The starting design was an antibody Fv that sat against a largely helical face of the bacillithiol system redox-active protein YtxJ, from Bacillales.

Target: MVMSKIETEEQFNELLKEDTFLLFKHSVTCPVSAEAFEQYERYILENEQLKTAYLAVQEARPLSNYVAETFDVKHQSPQAILFKSGKPAWNESHWRITYDSLSKAITE

Starting design: VH: QVQLQQSGSEMARPGASVKLPCKASGDDLTLGNMHWVKQRHGHGPEWIGNIYTVAEYTNYAEKFKNKVTLTVDRSSRTVYMHLSRLTSEDSAVYYCTRRQTSLDQYYWGQGTSLTVSS VL: DILMTQTPLSLPVSLGDQASISCRSSQNLLTGGGYNALEWYLQRPGQSPKLLIYKASNRYSGVPDRFSGSGSGTDFTLKISRVEAEDLGIYYCFQSLFPSHTFGGGTKLEIK

The two are predicted to dock like this:
């Protein structure tokens, strides 16, 4: 599988050990999140070497809160958060999550 | 351009299960966000569910969540709709449709006619 | 589920007439992206649904400009400025706001 669905802190913390790790927070009750998810899928399909995971906020709210609180990144949904060496390096939300913004963040 | 290829007709007996394919062809390498729609003869269409084909994340209408399972085989560029415990009420045309709203892309298959009879 | 109510159920016309079809949703369809999650489809006998309008007002590729969609929030209208024989069939509105997505009950456009 090209990307993992995660629900627990243990799953998240294991992925955080990677040099570069992209987390996507998806909301099933938000059409903007559906569009962002489409952009994220396009990016990941063309960049399969990237370590990445998604959570569905409605199914994994404790994990979503843990990430926001632990790393002091204000919760948004949809939201993409790029971790480098275990620290948040970039995040975006809503319509600003695009193939291009993901590519720019990951390759710079 | 993308074309969605569905089987034309499928037959099954009550109580059985079927697996309806929707195969993407053309120059697009992705399956994207694939949706399914049911339409019984003489009735309006009903949304069944969707699958995000890279994440394999699914959503189902409540009335179908215990009837339908969506799966994907990305290597064959095919999405499958699994229907279980068939009854005559499952006799319908089933459409697959690729809906990439972020790209304003909407493609429809021609439908599979499923007949469930003794 | 979001209820989609179409009126009228049947719309008899003469060729060349203007036709107007209404769709009302039980919830506001305006998204955070600034568009309405509303589509219009035409289904001719024996055929799959054909997308006419997406995001409430955008004509899909290949759709004649005699078709126009308007409205926002909960009230939407599809207009056909000059009905042609190929326009006959059943029209459905469809909300794509979030799952479970729903269709309207349909409006049959037919000759008087």
């Amino acid at each position: 599988m090209v990307m993992s669905k995660i629900e627990t802190e243990e799953q998240f913390n294991e992925l955080l050990k990677e040099d570069t790790f992209l987390l996507f927070k998806h909301s099933v009750t938000c059409p903007v999140s559906a569009e962002a998810f489409e952009q994220y899928e396009r990016y990941i399909l063309e960049n399969e070497q990237l370590k990445t995971a998604y959570l569905a906020v409605q199914e994994a709210r404790p994990l979503s809160n843990y990430v926001a609180e632990t790393f002091d990144v204000k919760h948004q949904s949809p939201q993409a958060i790029l971790f480098k060496s275990g620290k948040p390096a970039w995040n975006e939300s809503h319509w600003r999550i695009t193939y291009d913004s993901l590519s720019k963040a990951i390759t710079e | 351009q993308v074309q969605l290829q569905q089987s034309g007709s499928e037959m099954a007996r009550p109580g059985a299960s079927v697996k309806l394919p929707c195969k993407a062809s053309g120059d697009d390498l992705t399956l994207g966000n694939m949706h399914w729609v049911k339409q019984r003869h003489g009735h309006g269409p009903e949304w069944i569910g969707n699958i995000y084909t890279v994440a394999e994340y699914t959503n189902y209408a409540e009335k179908f969540k215990n009837k339908v399972t969506l799966t994907v085989d990305r290597s064959s560029r095919t999405v499958y709709m699994h229907l279980s415990r068939l009854t005559s009420e499952d006799s319908a045309v089933y459409y697959c449709t690729r809906r990439q709203t972020s790209l304003d892309q909407y493609y429809w298959g021609q439908g599979t006619s499923l007949t469930v009879s003794s | 589920d979001i209820l989609m109510t179409q009126t009228p159920l049947s719309l008899p016309v003469s060729l060349g007439d203007q036709a107007s079809i209404s769709c009302r949703s039980s919830q506001n369809l305006l998204t955070g992206g600034g568009y309405n999650a509303l589509e219009w489809y035409l289904q001719r006998p024996g055929q799959s649904p054909k997308l006419l309008i997406y995001k409430a007002s955008n004509r899909y590729s290949g759709v004649p400009d005699r078709f126009s969609g308007s409205g926002s929030g909960t009230d939407f209208t599809l207009k056909i400025s000059r009905v042609e024989a190929e326009d006959l069939g059943i029209y459905y509105c469809f909300q794509s706001l979030f799952p479970s997505h729903t269709f309207g009950g349909g409006t049959k456009l037919e000759i008087k």

Numbering is sequential along each chain; binder residues are marked heavy or light, and unmarked residues are the target's. CDR-H2 covered the patch around F37, E41 and Y54, CDR-H3 hydrogen-bonded to E38, and the light chain reached T29, P31 and E35. All structures and outcomes here are a model's predictions, plausible but never measured.

The first design was heavy Q100E, at a CDR-H3 glutamine that rested on E38. The predicted consequence for complex formation was a large loss. The glutamate put a negative charge beside E38 with nothing to offset it, so repulsion was the likely cause.

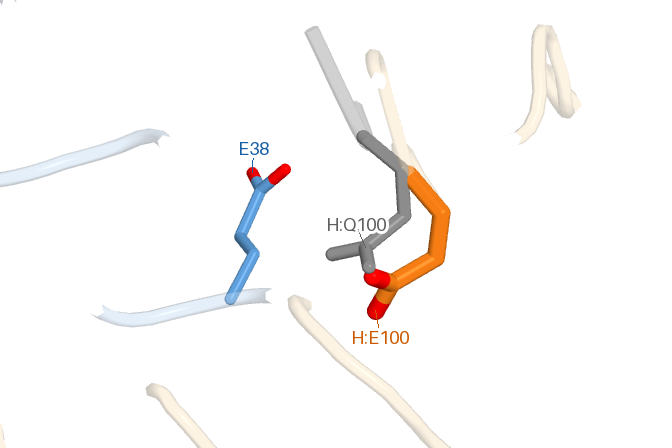
Heavy Q100E beside E38, with the old side chain gray, the new one orange and the target blue. Only one of the repeated predictions is pictured each time, with dashes for its possible hydrogen bonds; the text follows the consensus of the predictions, so the two can differ.

Heavy Y52H + heavy N59H + light P99N replaced a tyrosine lying on F37 and E41 and two residues that grazed V28. Modelled binding deteriorated sharply from the start. The Fv docked differently, with heavy H52 hydrogen-bonded to Y66 and light N99 to D72, which suggested that the swaps together undermined the original site.

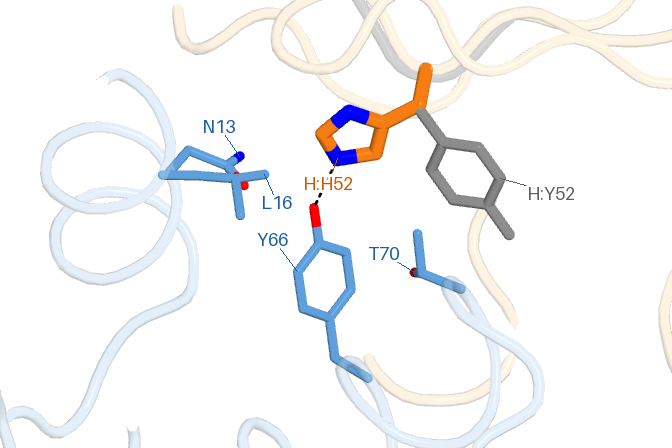
Heavy Y52H, with target residues N13, L16, Y66 and T70.

Heavy T30Y enlarged a CDR-H1 threonine that touched L45. The prediction was that this variant may well bind more tightly than the start, and it became the current lead. The tyrosine lay across E41, R42 and L45 and hydrogen-bonded to E41, probably helping by covering helix surface beyond the threonine's reach.

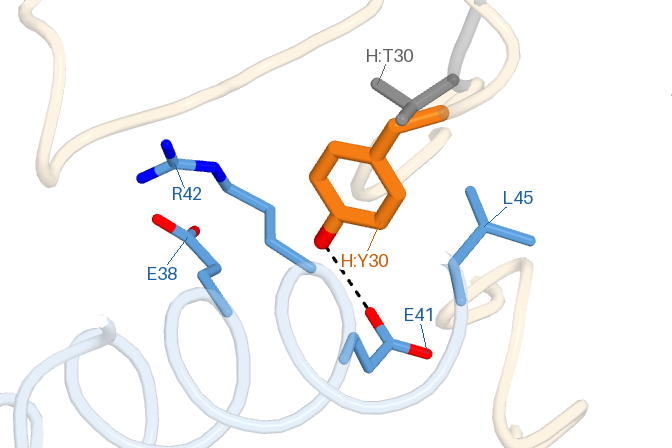
Heavy T30Y, with E38, E41, R42 and L45.

On that background came heavy G32F, at a glycine that only brushed E41. Against the current lead, it was computed to bind far more weakly. The phenylalanine took up E41, R42 and L45, while heavy Y30 lost its hold on E41. The two rings apparently competed for one patch.

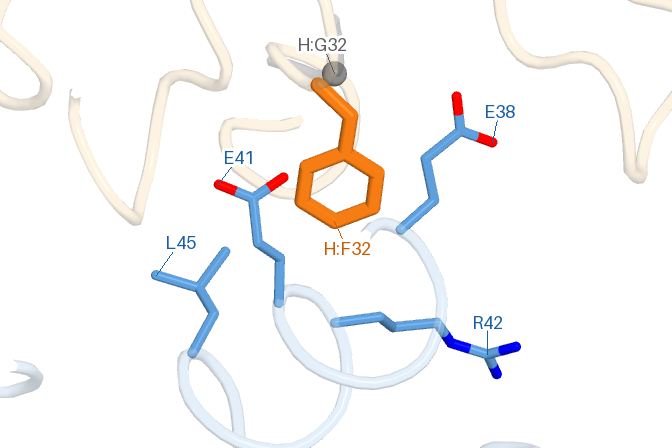
Heavy G32F, with E38, E41, R42 and L45.

Heavy Y52F + heavy Q100E + light G34R changed the tyrosine on F37 and E41, the glutamine on E38, and a CDR-L1 glycine with no lasting contact. By the model's reckoning this was a stronger binder, and all three swaps joined heavy T30Y in the current lead. Heavy F52 added A34 to its contacts and light R34 lay against W95, although heavy Y30 lost its hydrogen bond. Heavy E100 still sat near E38 but now formed a salt bridge with R42, which heavy S102 and heavy L103 also engaged. That bridge may explain why the glutamate was tolerated this time, though no swap could be credited separately.

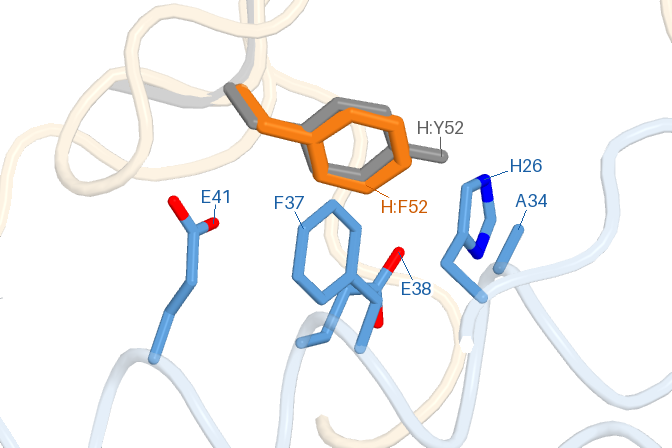
Heavy Y52F, with H26, A34, F37, E38 and E41.

Heavy F52I exchanged the ring on A34, F37 and E41 for a branched aliphatic side chain. For complex formation, that meant a large predicted loss. The model could not place the Fv reliably, so I inferred that hydrophobicity alone was insufficient and the ring's shape mattered.

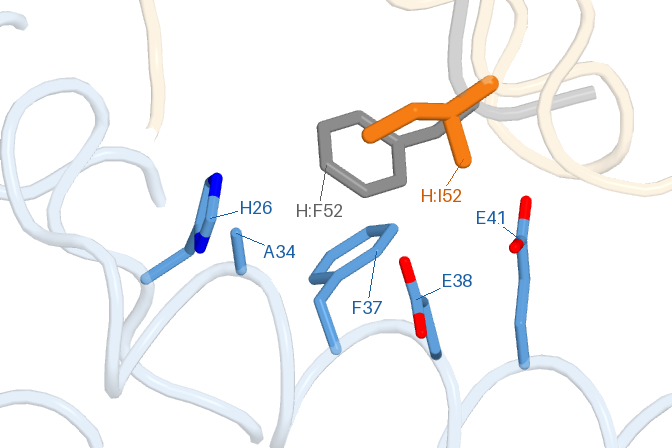
Heavy F52I, with A34, F37 and E41.

Heavy N33R + heavy A55L + heavy S102H altered an asparagine at the fringe of E38, an alanine tucked against M3, F37 and Y54, and a serine hydrogen-bonded to E38 and R42. Computed binding fell below that of the current lead. Heavy R33 made a salt bridge with E38, but heavy H102 lacked the bond to R42 and heavy L55 the backbone bond to Y54. Nearby, heavy Y57 lost K5, H26 and A56, perhaps because the leucine crowded the loop.

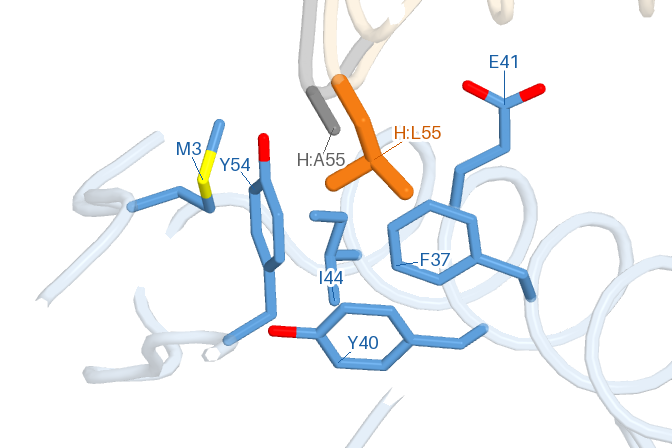
Heavy A55L, with M3, F37, Y40, E41, I44 and Y54.

Next was heavy Y57R + heavy E100Q + light Y35F. Heavy Y57 had nestled among K5, H26, V28, F37, Y54 and A56 and hydrogen-bonded to E59; heavy E100 had paired with R42, and light Y35 had bonded to E35. Beside the current lead, predicted binding was much weaker. The arginine gained a salt bridge with E59 but gave up most of the ring's packing and approached the positive K5. The other swaps removed their links to R42 and E35, so all three may have contributed.

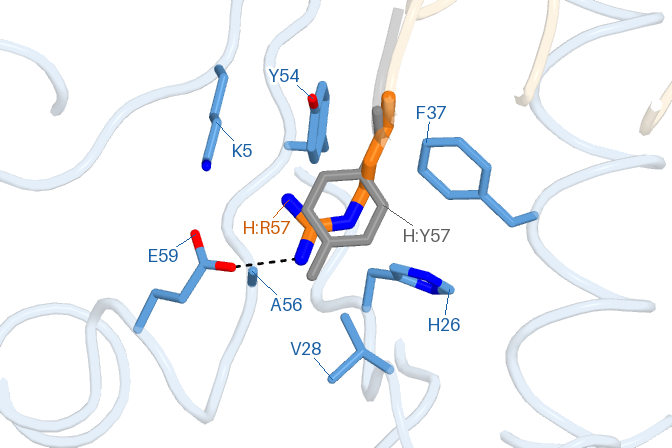
Heavy Y57R, with K5, H26, V28, F37, Y54, A56 and E59.

Heavy S102V + light L97F + light F98L replaced the serine bonded to E38 and R42 and two CDR-L3 residues resting on P31. The model rated it a weaker binder than the current lead. Valine kept the backbone bond to E38 but had no hydroxyl for the side-chain bonds. Light F97 stayed on P31 while light L98 lost contact. Either deficit could account for the decline.

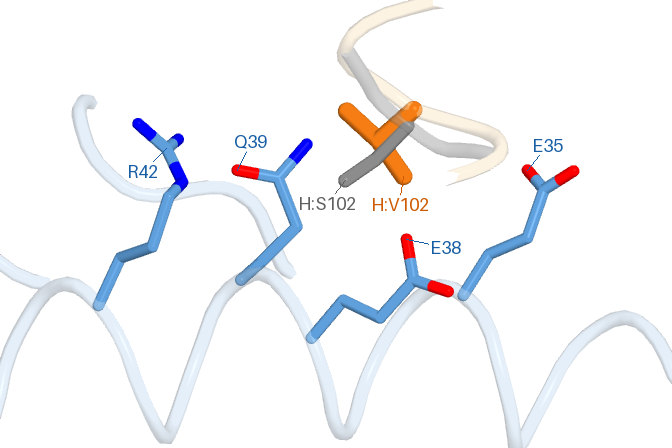
Heavy S102V, with E35, E38, Q39 and R42.

Heavy F52N put a small amide where the ring met A34, F37 and E41. The expected effect on complex formation was a severe loss. No dependable pose emerged, again consistent with a need for a large, mostly nonpolar ring.

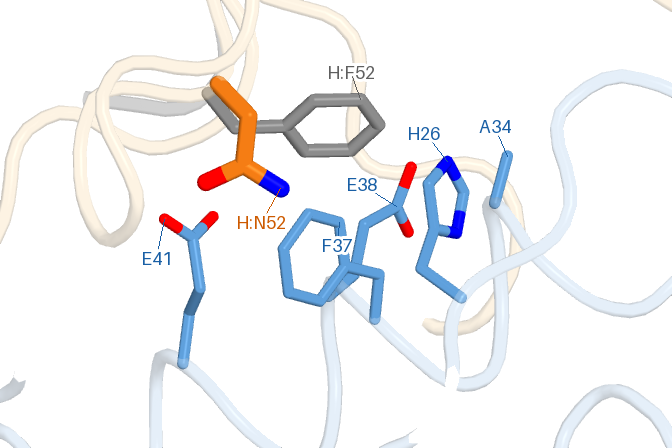
Heavy F52N overlaid on the earlier pose, with A34, F37 and E41.

Heavy N33Y + heavy F52I + heavy E100D changed the asparagine skimming E38, that same ring, and the glutamate paired with R42. Predicted binding dropped far below the current lead's. Heavy Y33 reached A34 and E38, but heavy I52 kept only F37, and the shorter aspartate stayed near E38 without bridging to R42. The new tyrosine apparently could not make up for those losses.

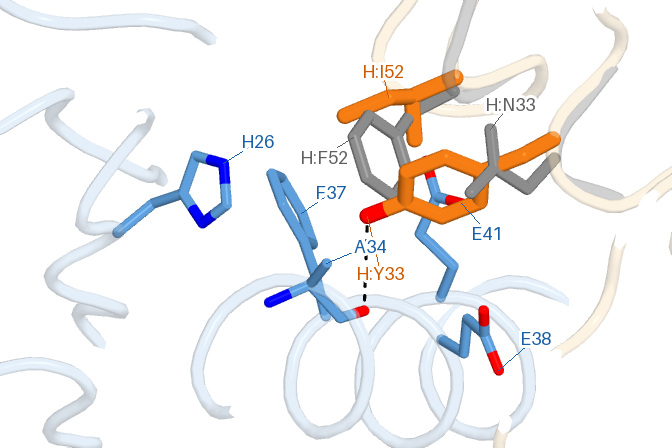
Heavy F52I + heavy N33Y, with A34, F37, E38 and E41.

Light Y35K replaced the tyrosine that hydrogen-bonded to E35 and leaned on W95. Taken alone, the swap may well loosen binding, according to the model. Lysine made no lasting contact despite the negative E35 nearby, so opposite charge seemed a poor substitute for a well-placed ring and hydroxyl.

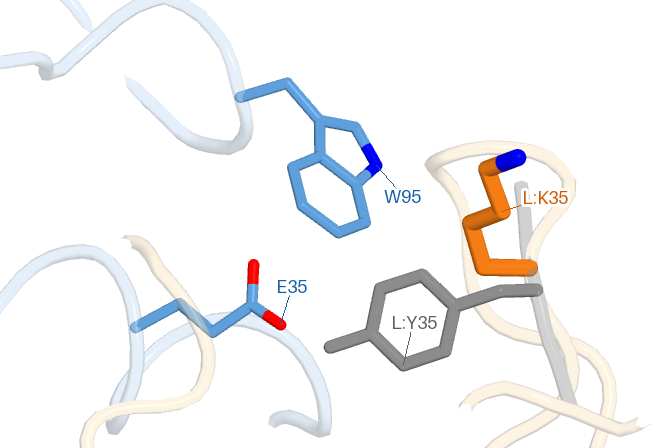
Light Y35K, with E35 and W95.

Heavy Y30E exchanged the ring across E41, R42 and L45 for an acid. Compared with the current lead, modelled binding was far weaker. There was no trustworthy pose to inspect, but lost packing and repulsion from E41 were plausible causes.

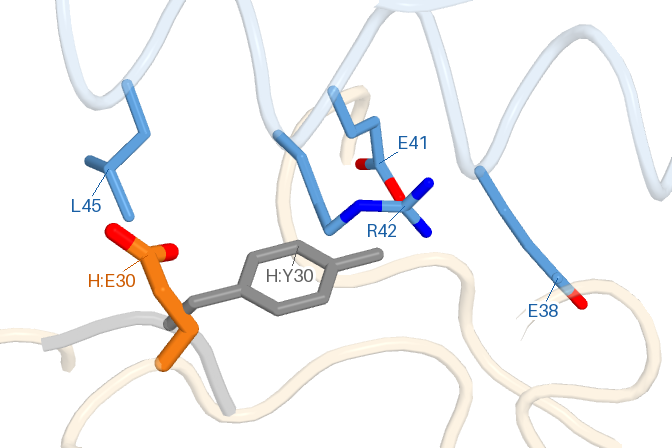
Heavy Y30E overlaid on the earlier pose, with E38, E41, R42 and L45.

Heavy Y57E put an acid in place of the tyrosine that bonded to E59 and filled the patch around H26, F37 and Y54. The model judged it a much weaker binder than the current lead. The pose shifted and the glutamate merely skimmed V28, F37 and Y54. As with arginine, a flexible charged side chain seemed unable to replace the ring.

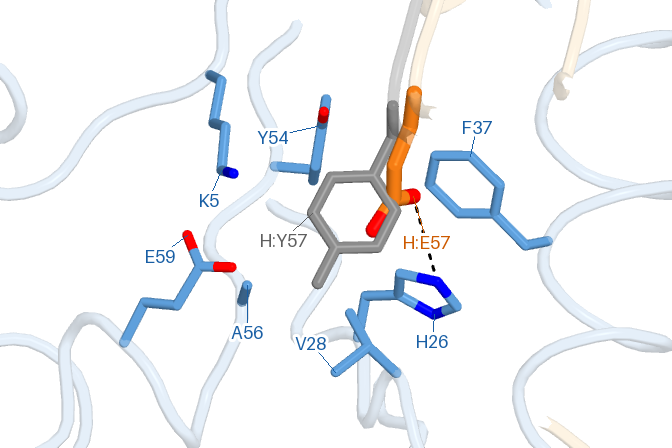
Heavy Y57E, with H26, V28, F37, Y54 and E59.

Heavy F52G + heavy T53S + light Y35G changed the ring on A34, F37 and E41, a threonine glancing off E41, and the tyrosine on E35 and W95. The computed result for complex formation was a large loss. Heavy G52 and heavy S53 scarcely reached E41, and light G35 made no stable contact. Heavy D28 gained a salt bridge with R42, presumably too little to repay two missing rings.

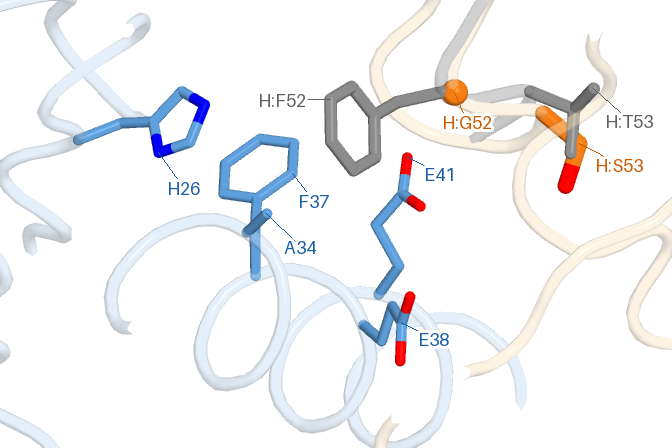
Heavy F52G + heavy T53S, with A34, F37 and E41.

Heavy T53I + heavy E100G + light P99F replaced that same threonine, the glutamate bridging to R42, and a proline at the edge of V28. Predicted binding deteriorated greatly against the current lead. Light F99 settled on V28 and heavy I53 remained peripheral, but the salt bridge vanished, as did the backbone bond from heavy A55 to Y54. Glycine may also have loosened CDR-H3, though its effect was not isolated.

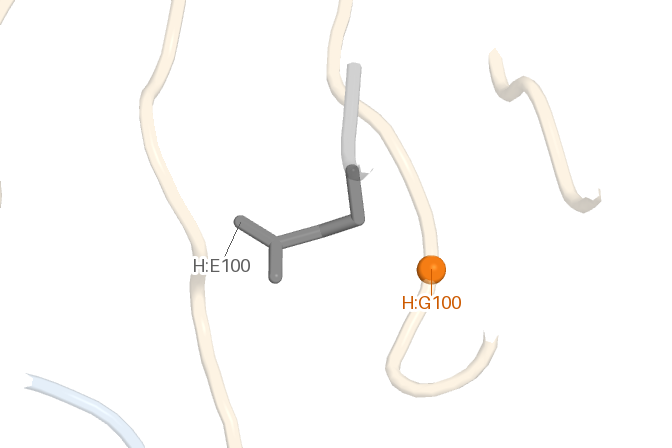
Heavy E100G, with no target residue close enough to be drawn.

The best design overall was heavy T30Y + heavy Y52F + heavy Q100E + light G34R, with a confidently modelled interface and far better predicted binding than the start.

Final design: VH: QVQLQQSGSEMARPGASVKLPCKASGDDLYLGNMHWVKQRHGHGPEWIGNIFTVAEYTNYAEKFKNKVTLTVDRSSRTVYMHLSRLTSEDSAVYYCTRRETSLDQYYWGQGTSLTVSS VL: DILMTQTPLSLPVSLGDQASISCRSSQNLLTGGRYNALEWYLQRPGQSPKLLIYKASNRYSGVPDRFSGSGSGTDFTLKISRVEAEDLGIYYCFQSLFPSHTFGGGTKLEIK

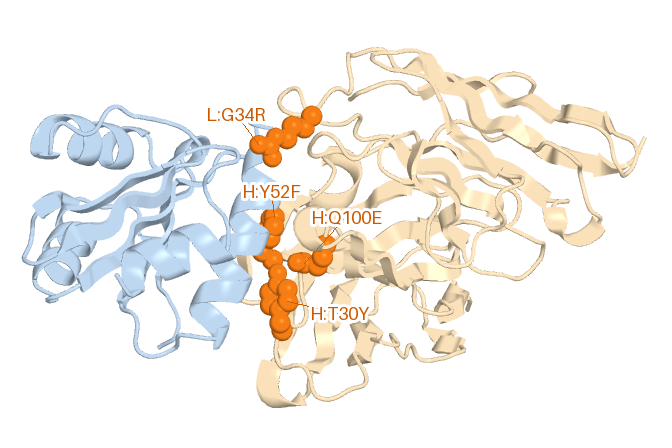
The final complex, with the target pale blue, the binder pale orange and the changed side chains as orange spheres.

Against this target, the predictions favored aromatic rings at three heavy-chain positions: heavy Y30 across E41, R42 and L45, heavy F52 on A34, F37 and E41, and heavy Y57 against F37 and the neighboring strands. Designs that kept the small heavy A55, with its backbone bonds to E41 and Y54, and the hydroxyl of heavy S102 also fared better, though that evidence came from combined swaps. Glutamate at heavy 100 appeared acceptable only when it reached R42. The preferred light chain kept light Y35 on E35 and W95, light R34 on W95, and hydrophobic CDR-L3 residues on P31.

The predictions argued against an uncompensated acid beside E38, a competing ring at heavy 32, and trading the key aromatic side chains for charged, small or aliphatic ones. A new salt bridge did not rescue any design that had given up aromatic packing.